# A helical minibinder against a bacterial Roadblock/LAMTOR2 protein

The starting design was a 78-residue minibinder that laid two helices across a mostly helical face of its target, a bacterial Roadblock/LAMTOR2 domain-containing protein. All structures and binding changes here were computed, not measured.

Target sequence: MLPEALLDRIFQLSPRVRYAAVRVGTQLWVRQREGIANASAAETDRFEELLVNPALLTLVTQRGAIDCGGARCLLVRYGQCFQFVRAWADGHVSVALDPAADVIGLAGQLDGLLEGMAS

Starting binder: NALLRRMRSAGQQALSDFKGHEQVARDFKAEYEEKVRKTGSDMAKFMVKFAEGRIKILKALQKATRAEIEMAERLLAQ

The binder's first helix ran from target Ile66, past target Gln62, Thr58 and Pro54, to target Leu51, Phe47 and Arg46. Its second helix met target Glu43, Phe47, Leu51 and Gln62.

Each trial made replacements in the parent, the best design so far, and was compared with it. Replacements were carried forward only where stated. Residues belong to the binder unless marked as the target's.

## Trial 1: phenylalanine 18 to tyrosine, histidine 21 to glutamine

Phe18 rested against target Thr58 and Leu59, while His21 hydrogen-bonded to target Thr58 and the backbone of target Pro54. The modeled complex suggested little change in binding. Tyr18 lost target Leu59, but Gln21 kept histidine's hydrogen bonds, apparently filling the same polar role.

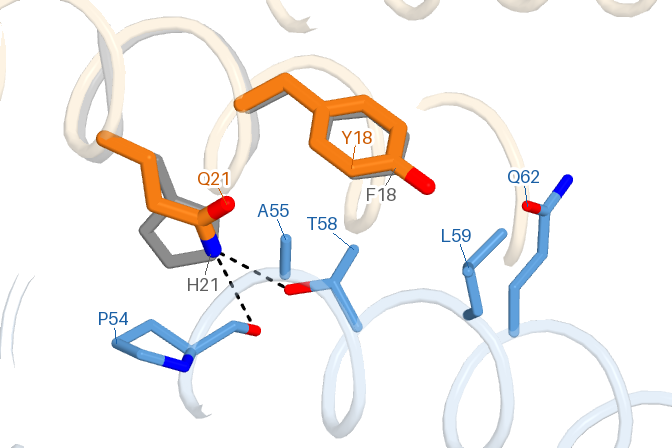
Phenylalanine 18 to tyrosine and histidine 21 to glutamine, with old side chains gray, new ones orange, and target residues including Pro54, Thr58 and Leu59 blue. Only one of the repeated predictions is pictured each time, with dashes for its possible hydrogen bonds; a bond that most other predictions lack is treated as absent in the text.

## Trial 2: serine 16 to alanine

Ser16 had no lasting target contact. The computed verdict was inconsequential. Ala16 had none either, so the hydroxyl was probably dispensable.

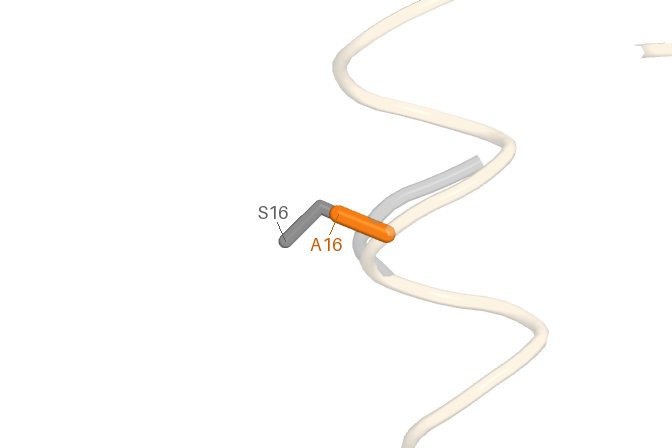
Serine 16 to alanine, with no target residue nearby.

## Trial 3: glutamate 31 to tryptophan, glutamate 68 to serine

Glu31 formed a salt bridge with target Arg46, and Glu68 hydrogen-bonded to target Gln62. Predicted affinity decreased. Neither new residue held a contact, and either lost interaction could have been responsible.

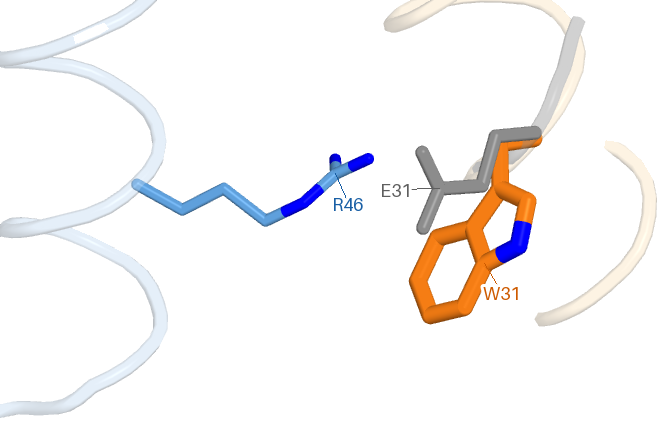
Glutamate 31 to tryptophan, beside target Arg46.

## Trial 4: alanine 14 to aspartate, glutamate 68 to glutamine

Ala14 and Glu68 both met target Gln62. The variant was expected to attach far less firmly. It could not be placed reliably; a charge forced into alanine's small space was one possible cause.

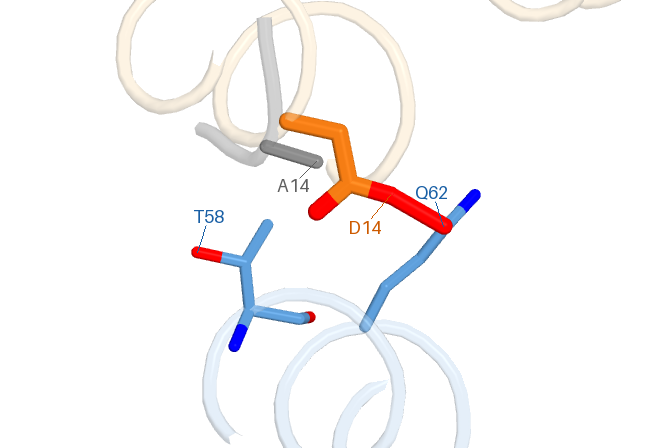
Alanine 14 to aspartate, near target Thr58 and Gln62.

## Trial 5: leucine 3 to isoleucine, histidine 21 to phenylalanine

Leu3 grazed target Ile66 and Asp67, and His21 bonded to target Pro54 and Thr58. The replacements left a weaker predicted binder. Ile3 stayed marginal, while Phe21 lay against target Pro54 and Ala55. Its ring could not supply histidine's hydrogen bonds, a plausible cost.

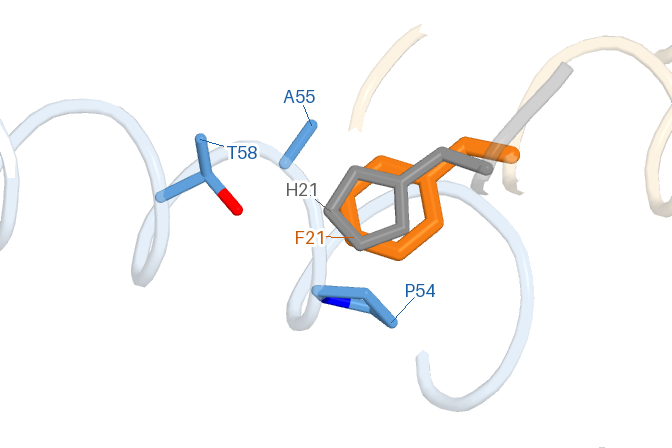
Histidine 21 to phenylalanine, near target Pro54, Ala55 and Thr58.

## Trial 6: alanine 25 to tyrosine, tyrosine 32 to asparagine

Ala25 brushed target Leu51, and Tyr32 skimmed target Glu43 and Arg46. Modeling suggested much looser binding. No dependable arrangement emerged, so crowding by the bulky Tyr25 remained a guess.

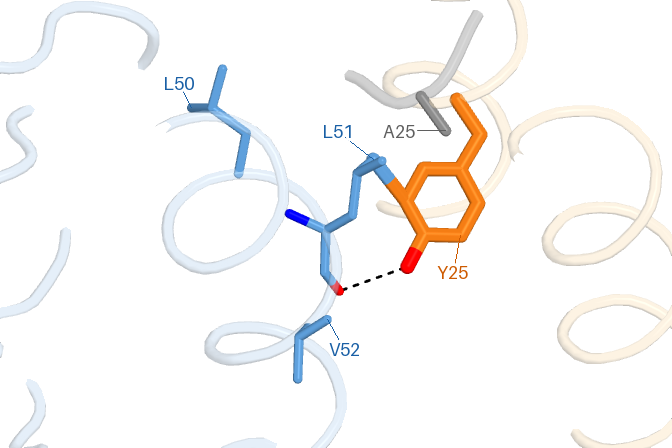
Alanine 25 to tyrosine, near target Leu50, Leu51 and Val52.

## Trial 7: phenylalanine 18 to glutamine

Phe18 covered target Thr58 and Leu59. The computed verdict was strongly detrimental. Gln18 hardly reached either, and His21 lost its hydrogen bonds. The ring probably both supplied nonpolar packing and held its neighbor in position.

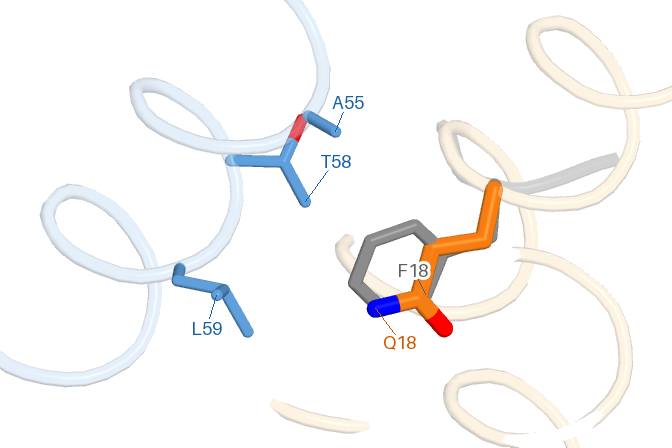
Phenylalanine 18 to glutamine, near target Ala55, Thr58 and Leu59.

## Trial 8: phenylalanines 18 and 28 to tyrosine

Phe18 touched target Thr58 and Leu59, and Phe28 sat among target Arg46, Phe47 and Leu51. Predicted affinity fell. Tyr18 again lost target Leu59, Tyr28 kept its partners, and Met43 and Met47 left target Glu43, the latter for target Phe47. Since Tyr18 was tolerated in trial 1, suspicion fell on a poorly accommodated hydroxyl at 28, though it was never tested alone.

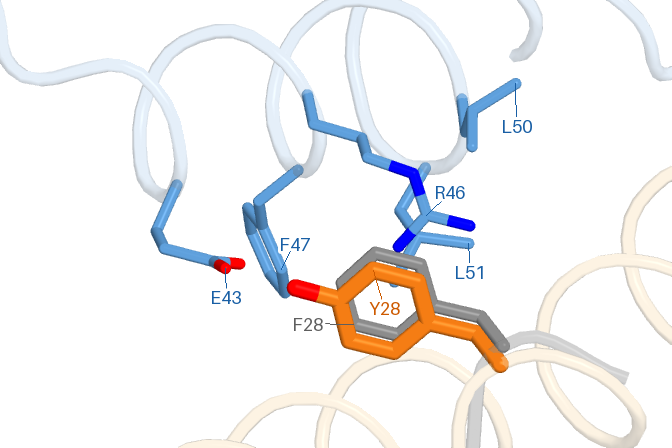
Phenylalanine 28 to tyrosine, near target Arg46, Phe47 and Leu51.

## Trial 9: histidine 21 to asparagine, methionine 47 to leucine

His21 bonded to target Pro54 and Thr58, and Met47 leaned on target Glu43. The variant was predicted to hold far less firmly. Its placement was uncertain. Asparagine may have been too short for the bonds glutamine kept, but Leu47 could also have contributed.

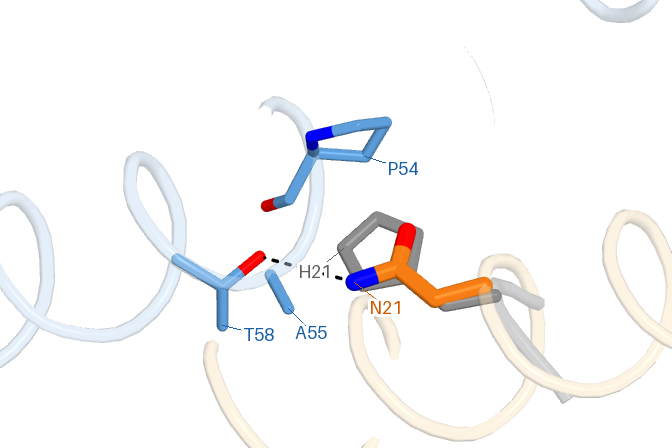
Histidine 21 to asparagine, near target Pro54, Ala55 and Thr58.

## Trial 10: arginine 54 to histidine

Arg54 lay against target Leu51. The replacement left a stronger predicted binder, which became the parent. His54 touched target Phe47, Leu51 and Val52, a nonpolar patch that likely suited a mostly neutral side chain better than a charged one.

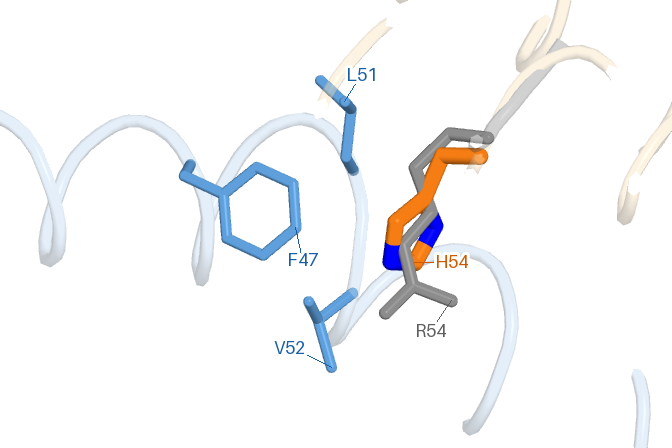
Arginine 54 to histidine, near target Phe47, Leu51 and Val52.

## Trial 11: alanine 51 to leucine

Ala51 lightly touched target Phe47 and Leu51. The modeled complex suggested much looser binding. The new leucine met target Phe47, but Met43 and Met47 left target Glu43, and Arg6 stopped packing against target Ile66. The extra bulk probably shifted the whole binder.

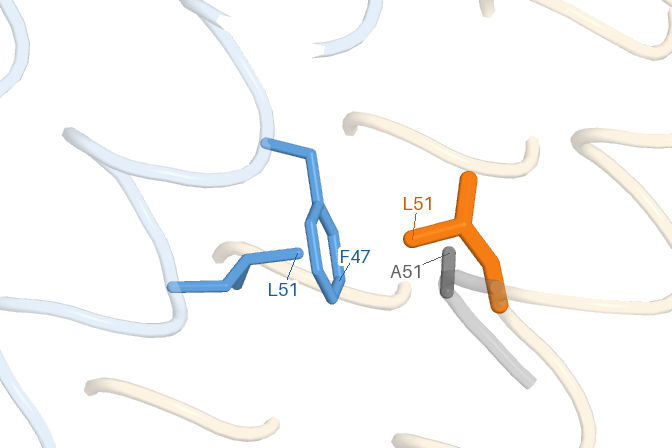
Alanine 51 to leucine, near target Phe47 and Leu51.

## Trial 12: phenylalanine 50 and histidine 54 to methionine

Both residues touched target Phe47, and His54 also reached target Leu51 and Val52. The computed verdict was beneficial, making this the parent. The methionines kept all those contacts except target Val52. Flexible nonpolar chains may have fitted the patch better, though neither replacement was isolated.

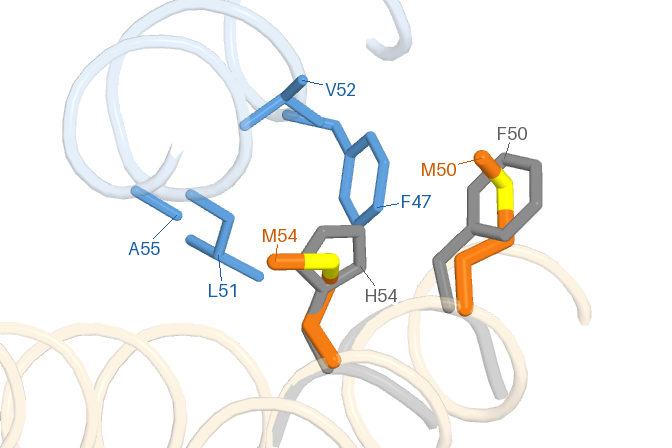
Phenylalanine 50 and histidine 54 to methionine, near target Phe47, Leu51 and Val52.

## Trial 13: aspartate 17 to leucine

Asp17 hydrogen-bonded to target Thr58. Predicted affinity decreased. Leu17 still touched that threonine but could not bond to its hydroxyl, and a new hydrogen bond from Tyr32 to target Arg46 apparently did not compensate.

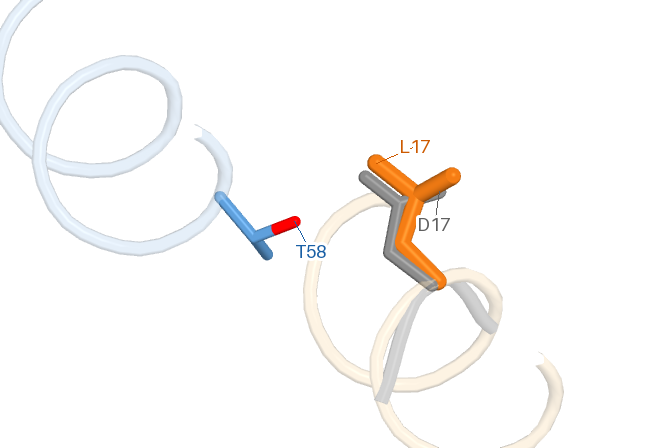
Aspartate 17 to leucine, beside target Thr58.

## Trial 14: glutamate 70 to lysine

Glu70 had no regular partner on the target. The variant was expected to attach about as firmly. Lys70 found none either, which probably made the charge reversal harmless.

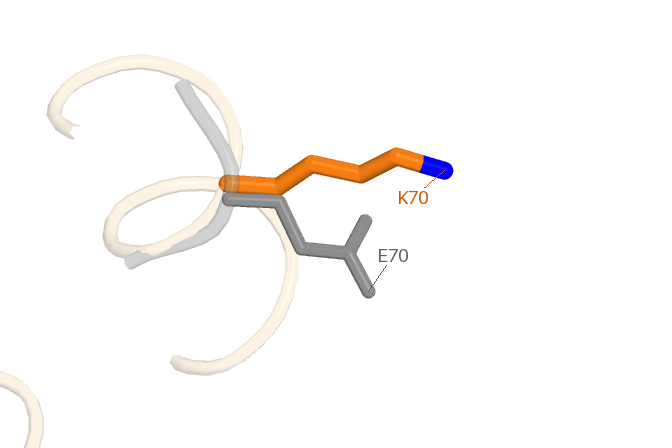
Glutamate 70 to lysine, with no target residue nearby.

## Trial 15: leucine 3 to methionine, valine 24 to glutamine

Leu3 grazed target Ile66, and Val24 rested on target Leu50. The replacements left a roughly equal predicted binder. Met3 met target Asp67, and Gln24 added target Thr26 while keeping target Leu50. These peripheral contacts seemed to add little.

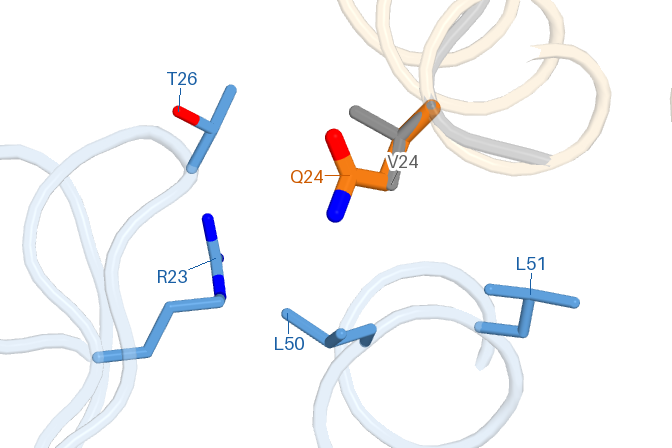
Valine 24 to glutamine, near target Arg23, Thr26 and Leu50.

## Trial 16: phenylalanine 28 to serine, glutamate 68 to proline

Phe28 nestled among target Arg46, Phe47 and Leu51, and Glu68 bonded to target Gln62. Modeling suggested far looser binding. Ser28 only skimmed target Leu50 and Leu51, Pro68 held no contact, and Asp17 lost its hydrogen bond. Both the missing ring and proline's tendency to break helices could have mattered.

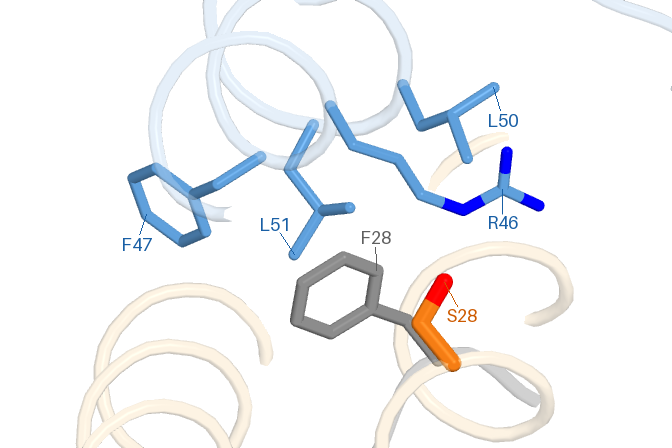
Phenylalanine 28 to serine, near target Arg46, Phe47 and Leu51.

## Trial 17: lysine 19 to isoleucine, phenylalanine 46 to methionine

Neither residue consistently touched the target. The computed verdict was beneficial, and the variant became the parent. Ile19 and Met46 also stayed off the interface, so contacts did not explain the gain.

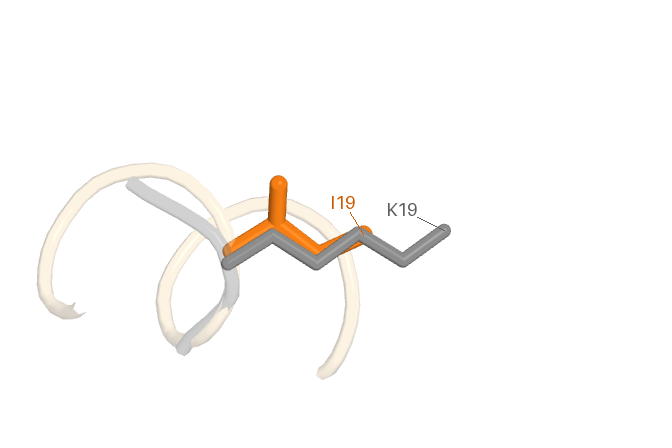
Lysine 19 to isoleucine, with no target residue nearby.

## Trial 18: alanine 25 to asparagine, glutamate 68 to arginine

Ala25 now sat against target Leu51, and Glu68 bonded to target Gln62. Predicted affinity dropped sharply. Both contacts survived, but Val24 lost target Leu50. A larger polar residue beside the target's leucines, or the reversed charge at 68, may have been responsible.

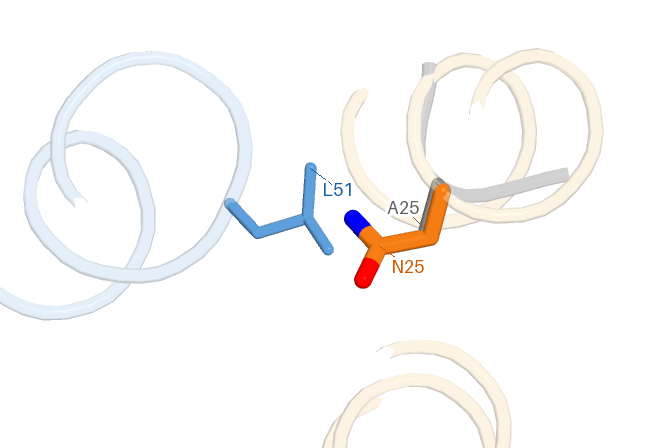
Alanine 25 to asparagine, beside target Leu51.

## Trial 19: histidine 21 to valine, methionine 43 to tyrosine

His21 bonded to target Pro54 and Thr58, and Met43 touched target Glu43. The variant was expected to attach much less firmly. Tyr43 kept its partner, but Val21 met target Leu51 instead, and the hydrogen bonds from positions 17 and 21 vanished. Rearranged packing elsewhere apparently could not replace them.

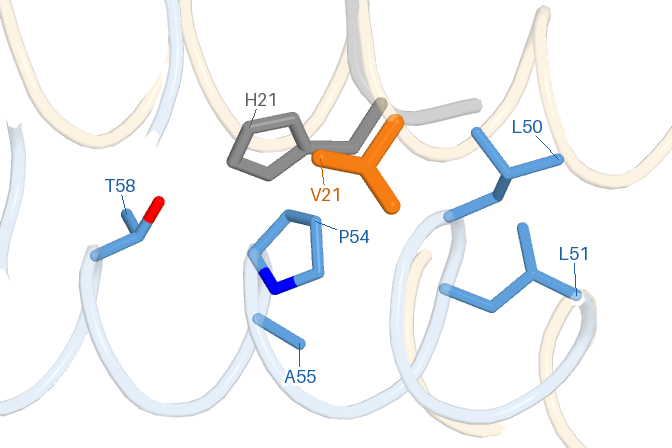
Histidine 21 to valine, near target Leu51, Pro54 and Thr58.

## The final design and what the target wanted

The best design came from trial 17 and was predicted to bind far better than the start. It carried lysine 19 to isoleucine, phenylalanines 46 and 50 to methionine, and arginine 54 to methionine by way of histidine.

Final binder: NALLRRMRSAGQQALSDFIGHEQVARDFKAEYEEKVRKTGSDMAKMMVKMAEGMIKILKALQKATRAEIEMAERLLAQ

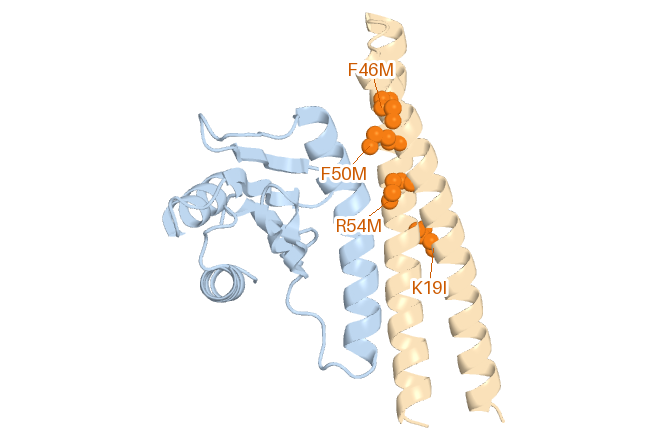
The final complex, with the target pale blue, the binder pale orange and side chains that differ from the start as orange spheres.

The predictions favored nonpolar cover for target Phe47 and Leu51, from phenylalanine at 28 and methionines at 50 and 54. Around target Thr58 they favored an aromatic ring at 18, aspartate at 17, and a hydrogen-bonding residue at 21 that also reached the backbone of target Pro54, either histidine or possibly glutamine. Glutamates at 31 and 68, facing target Arg46 and Gln62, seemed worth keeping, although they were changed only in paired replacements.

The predictions disfavored trading those polar bonds for nonpolar contact. They also disfavored enlarging Ala51 and, less certainly, Ala14 and Ala25, whose small side chains probably let the helices lie close to the target.